Scientist: The target is a bacterial TfoX C-terminal domain-containing protein: MHDELLSLRNLGKTSVQWLHASGIHTAADLRRLGAVSSYRAVKSRGFGASKVLLYAIEGALRDVPWQQLPAPLKEQLNRSLSDERDN

The starting binder is: SRAAYDRVARLFEAEGHLPPDNVRIVVPDFAGEPDLAEYSDEELVRQYADVAGLDAPAIRSLRRLFRALRRVAAQ

The predicted pose of the binder on its target:
């Protein structure tokens, strides 16, 4: 099976399964939502996603290894996550 | 403390089973993140292995690294 998300850097079988189960199926979906909203969707479905998934998605969108994300960017992502308003 | 985290990082880098970039990136981020309280070591290992593509020796080393980091965080 060809899976567009599996072709992205950083993403593996588990992370891709969680994204599909959360309604996120393509690179376009992931780019439209961004890393914070995508991670939030996975967490809201009850999956036990840690912050490594948040960073993995951001790196996938930038086509860089998540391990190389600058610390200020990771801080910004975490601040955006904390500022979420639930509906 | 920072010095204790740096000591742990150097030990696991010297061991050679976990790629050095993963140790250096994991150790600083893990020490600054609340994930230690939320997830078990096995949950964290599975997630890091998924996104990092680690082999079996690296996964074993990562498990030991999280255990060491928890000891430092408990001090």
């Amino acid at each position: 099976m060809h899976d567009e998300l599996l072709s992205l850097r950083n993403l593996g079988k588990t992370s891709v399964q969680w994204l599909h189960a959360s309604g996120i199926h393509t690179a376009a979906d992931l780019r439209r939502l961004g890393a914070v909203s995508s991670y939030r969707a996975v967490k809201s479905r009850g999956f036990g996603a840690s912050k490594v998934l948040l960073y993995a998605i951001e790196g996938a969108l930038r086509d860089v290894p998540w391990q190389q994300l600058p610390a200020p960017l990771k801080e910004q992502l975490n601040r955006s996550l904390s500022d979420e308003r639930d509906n | 403390s920072r010095a204790a985290y740096d000591r742990v990082a150097r030990l696991f880098e010297a061991e050679g089973h976990l790629p050095p970039d993963n140790v250096r990136i994991v150790v600083p981020d893990f020490a600054g993140e609340p994930d230690l309280a939320e997830y078990s070591d096995e949950e964290l290992v599975r997630q890091y292995a998924d996104v990092a593509g680690l082999d079996a020796p690296a996964i074993r080393s990562l498990r030991r690294l999280f255990r060491a980091l928890r000891r430092v965080a408990a001090q």

Colleague: All the structures and outcomes here come from computer prediction, not measurement, and real binding may differ.

Scientist: What is the expected outcome of Y39Q, in a binder loop?

Colleague: I can't assign Y39 any contacts, because the starting design has no reliable placement on the target. Binding is likely impaired, so the start remains the incumbent. The mutant has no reliable placement either.

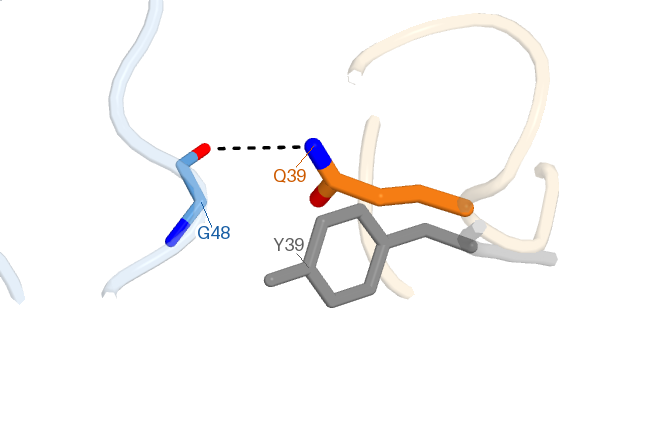
Y39Q overlaid near target G48, with the old side chain gray, the new one orange and target residues blue. Here and below, any dashes link polar atoms that lie close in one sampled model; the description keeps to bonds found in a majority of the models.

Scientist: Does A52L, in the binder's fourth helix, gain or lose predicted affinity?

Colleague: A52 has no known partners. The mutant loses predicted affinity. Leucine adds hydrophobic bulk, but without a trustworthy complex I can't say what it meets.

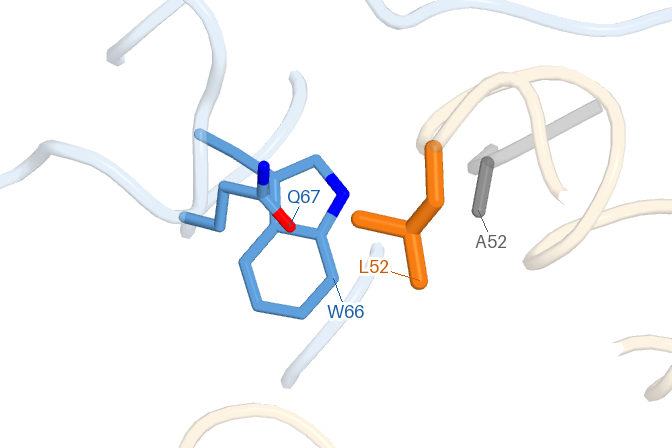
A52L with target W66 and Q67.

Scientist: Would you expect I25V with Q47G to strengthen, weaken or preserve binding?

Colleague: These sit in the second and fourth helices, with contacts unknown. The pair weakens it, by this estimate. The placement stays uncertain. Glycine tends to destabilize helices, but I can't separate the swaps.

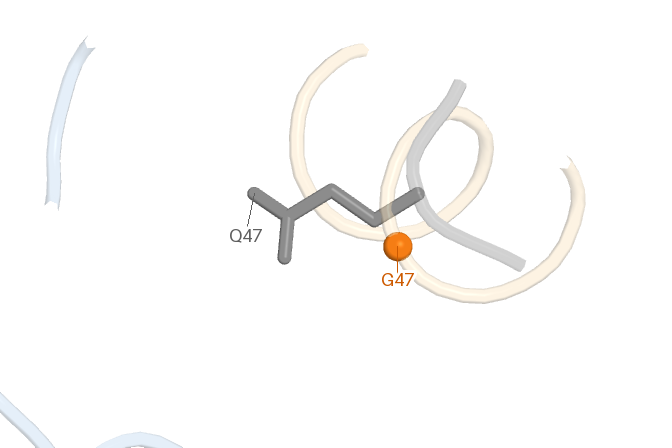
Q47G in overlay, with no target residue close enough to draw.

Scientist: Should I expect E33K with D50E to leave binding intact?

Colleague: E33 is in a loop and D50 in the fourth helix, neither with established partners. Expect a change for the worse. One swap reverses a charge and the other lengthens an acid, but no clear interface shows which matters.

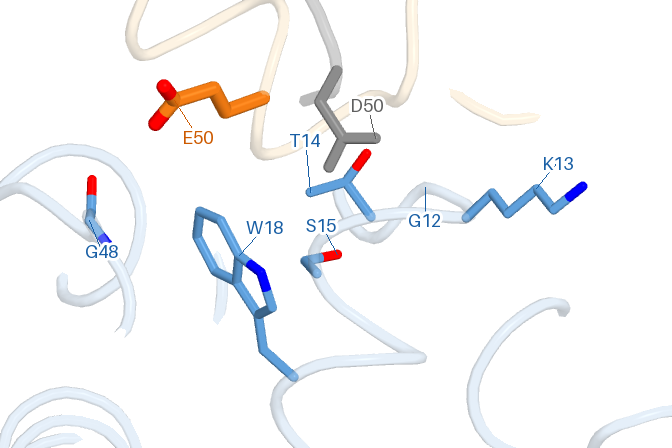
D50E with target G12, K13, T14, S15, W18 and G48.

Scientist: Which is predicted to bind more tightly, the incumbent or Y39K with Q47L?

Colleague: Both old residues' contacts are unresolved. The incumbent comes out ahead, as modelled. The mutant gives up an aromatic ring and a hydrogen-bonding amide, and still finds no convincing position.

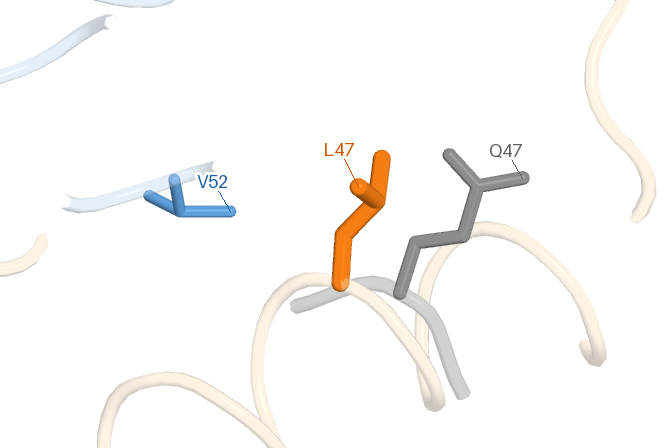
Q47L overlaid near target V52.

Scientist: What is the forecast for Y48K?

Colleague: Y48 lies in the fourth helix, its partners unknown. Binding is likely impaired. A flexible, charged chain replaces a broad ring, though there are no dependable contacts to explain the drop.

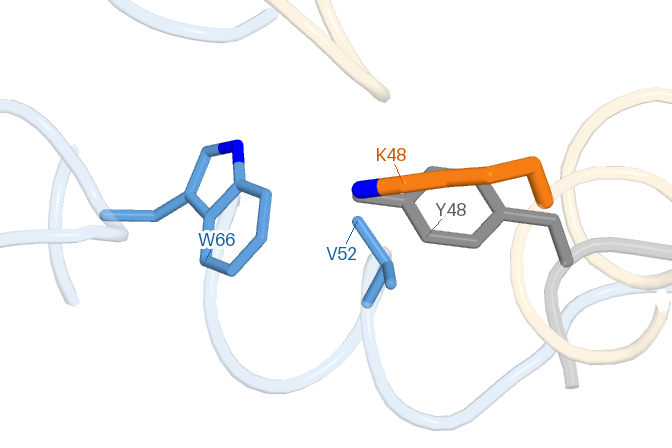
Y48K overlaid near target V52 and W66.

Scientist: Is E33T a gain or a loss?

Colleague: Again I can't say what E33 touches. It is a predicted loss. Threonine shortens the side chain and removes its negative charge, and the binding mode remains undefined.

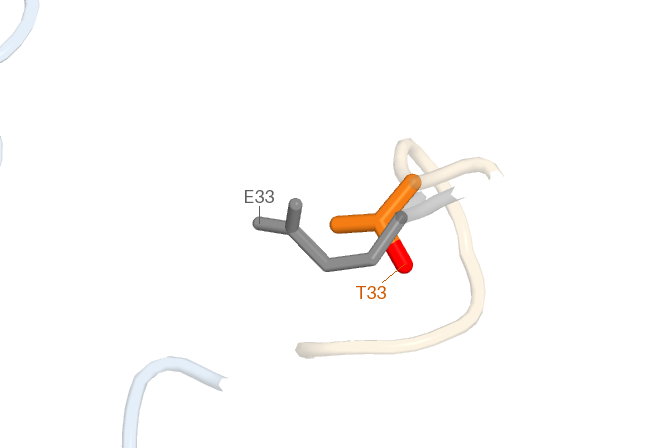
E33T in overlay, with no target residue within drawing range.

Scientist: What is your best estimate for L44I?

Colleague: L44 is in the fourth helix, without assigned contacts. The swap weakens binding, by this estimate. Isoleucine branches closer to the backbone and suits helices less well, but with the complex unsettled that is only a guess.

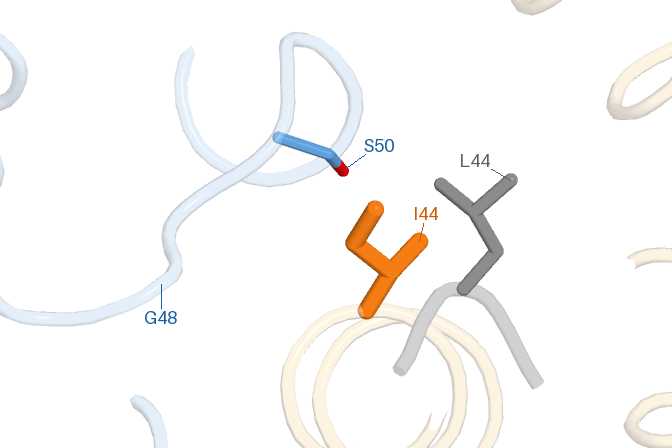
L44I with target G48 and S50.

Scientist: Is E33S with D50E expected to change binding?

Colleague: The partners of both acids remain unknown. The predicted change is for the worse, still without a credible placement. Every swap so far is discarded.

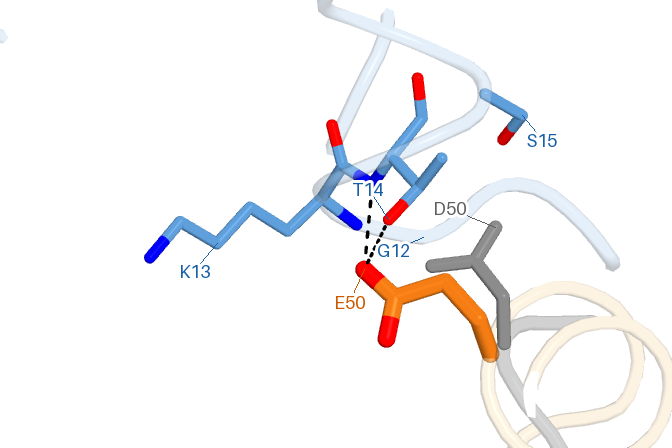
D50E with target G12, K13, T14 and S15.

Scientist: How does I25S compare with the incumbent?

Colleague: I25, in the second helix, has no contacts I can trust. The mutant is predicted to bind more tightly and becomes the incumbent. A defined interface now appears, with S25 resting against target Q67. A small polar residue may suit that glutamine better than a branched hydrophobic one. That would fit the earlier valine mutant, although it also carried Q47G.

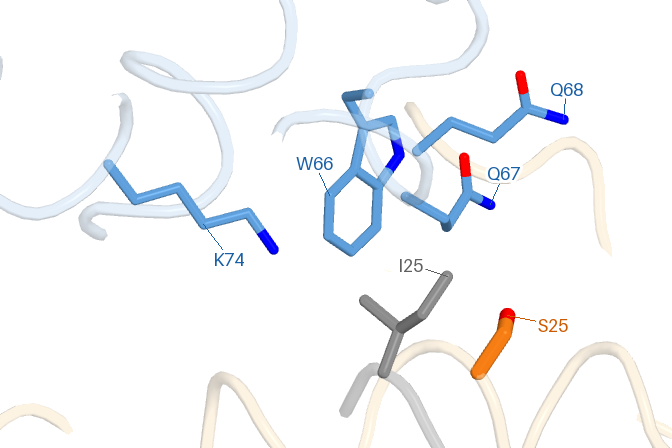
I25S with target W66, Q67, Q68 and K74.

Scientist: With S25 in place, what is expected of Y39Q?

Colleague: Y39 now lies against target G48, A49 and S50, and hydrogen-bonds to target K43 and the backbone of A49. Binding is likely much impaired. The defined placement disappears. Glutamine can form hydrogen bonds, but probably cannot cover that target loop as a flat ring does.

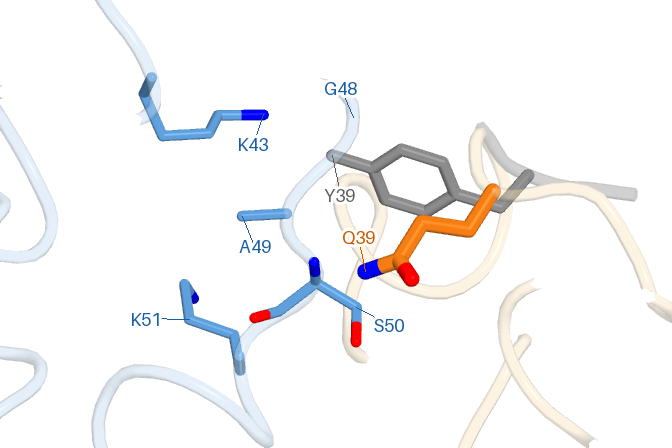
Y39Q overlaid near target K43, G48, A49, S50 and K51.

Scientist: Does V26Q with Y39M gain or lose predicted affinity?

Colleague: V26, in the second helix, touches target W66, and Y39 has the contacts just described. The mutant loses a great deal of predicted affinity and has no reliable position. Glutamine may be too polar beside the tryptophan, or methionine too flexible to replace the ring. Either could be responsible.

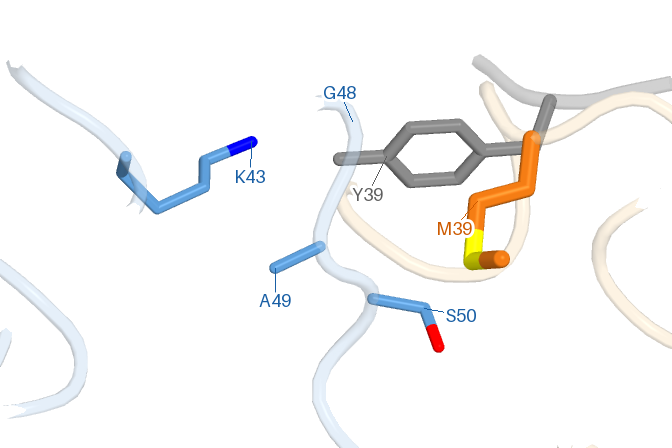
Y39M overlaid near target K43, G48, A49 and S50.

Scientist: Would you expect S25I with R46E to strengthen, weaken or preserve binding?

Colleague: S25 meets target Q67, while R46, in the fourth helix, only grazes target T14. The pair weakens binding greatly, by this estimate, and the interface is uncertain again. Restoring the starting isoleucine could be enough to explain that, so we learn little about the charge reversal.

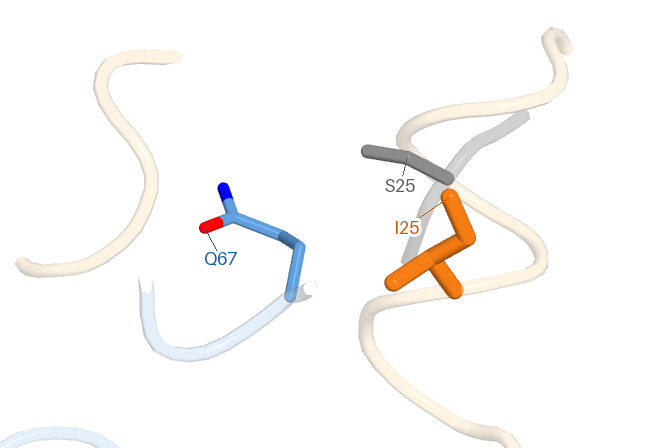
S25I with target Q67.

Scientist: Should I expect Q47H to leave binding intact?

Colleague: Q47 leans on target W18 and hydrogen-bonds to the backbone of target G48 and S50, as well as the S50 side chain. Expect a large change for the worse. No dependable placement survives. Histidine's rigid ring probably cannot match the reach and geometry of glutamine's amide, which both donates and accepts hydrogen bonds.

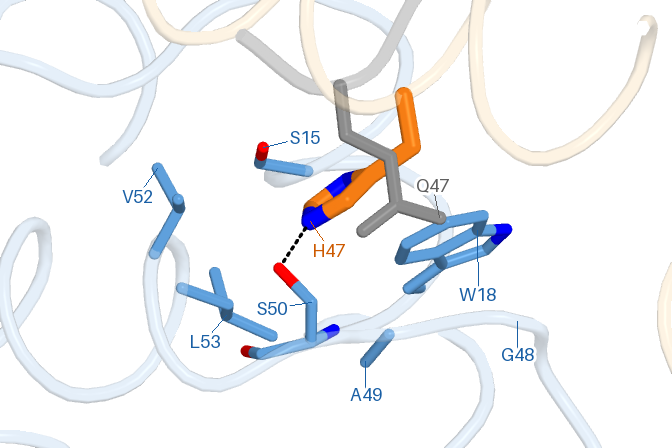
Q47H with target S15, W18, G48, A49, S50, V52 and L53.

Scientist: Which is predicted to bind more tightly, the incumbent or Y39F with A52M?

Colleague: Y39 covers the target's G48 to S50 loop and bonds to its K43 and A49. A52 just brushes target W66 and Q67. The mutant is predicted to bind far more tightly, and takes over as incumbent with both swaps. F39 loses the hydrogen bonds but still covers the loop, suggesting that the ring matters more than the hydroxyl. M52 reaches onto target W66, a good partner for a flexible, sulfur-containing chain.

I can't divide the credit. Nor is bulk at position 52 a sure gain, since leucine fared worse there, albeit before S25 was present.

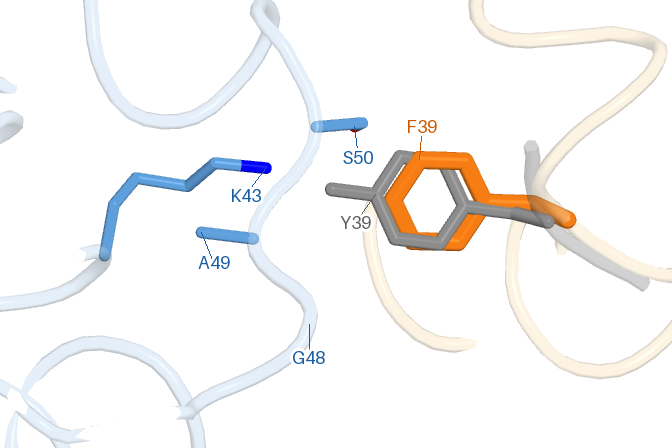
Y39F with target K43, G48, A49 and S50.

Scientist: What is the expected outcome of F39Q with Q47H?

Colleague: F39 lies over target G48, A49 and S50. Q47 touches target W18 and A49 and keeps its hydrogen bonds to target G48 and S50. Binding is likely much impaired, so the incumbent stays.

The binder shifts. Q39 contacts only target G48, bonding to its backbone. H47 touches target W18, V52 and L53, but retains only the hydrogen bond to the S50 backbone. Elsewhere, binder N22 trades its hydrogen bond to target Q67 for simple contact, S25 leaves target W66 and Q67, and V26 meets target V52 and Y55. Both swaps probably loosen the hold on the target loop, as glutamine at 39 and histidine at 47 each hurt separately before.

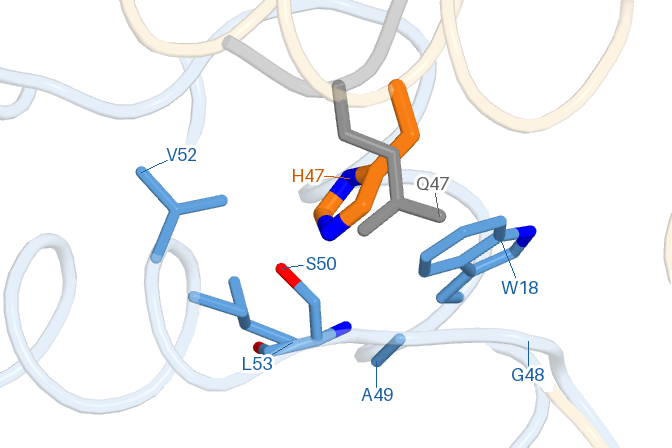
Q47H with target W18, G48, A49, S50, V52 and L53.

Scientist: Which design is best overall?

Colleague: The one carrying I25S, Y39F and A52M. It has a confidently modelled interface and is predicted to bind far better than the start: SRAAYDRVARLFEAEGHLPPDNVRSVVPDFAGEPDLAEFSDEELVRQYADVMGLDAPAIRSLRRLFRALRRVAAQ

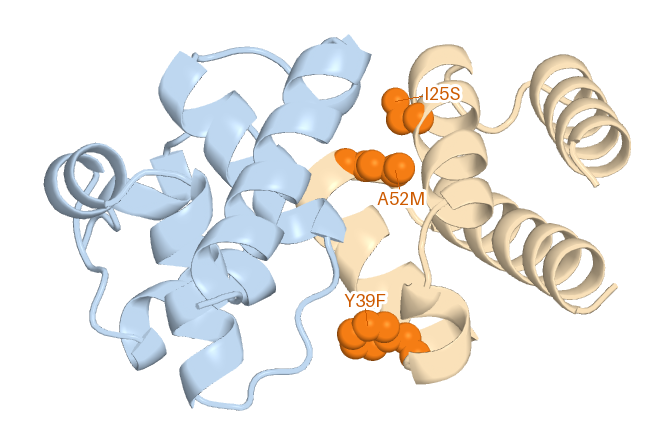
The final complex, with the target pale blue, the binder pale orange and side chains that differ from the start as orange spheres.

Scientist: So what does this target want from a binder?

Colleague: The predictions favor an aromatic ring at binder position 39 and glutamine at 47, together holding the target's G48 to S50 loop. They favor small, polar serine at 25, beside target W66 and Q67. They also favor hydrophobic cover for target W66, supplied by binder Y48, V51 and M52, with Y48 and V51 also meeting target V52.

Polar contacts complete the modelled interface, though none is tested by a swap in this complex. Binder D50 hydrogen-bonds to the backbone of target K13, T14 and S15. Binder D29 and E33 form salt bridges with target K74 and K51, respectively. Binder D35 bonds to the target's K51 backbone, and binder N22 to target Q67.

The predictions argue against isoleucine at 25, histidine at 47 and losing the ring at 39. More tentatively, they discourage lysine at 48, removing the acid at 33 or lengthening the one at 50, since those results come from designs without a reliable placement, some with a second swap.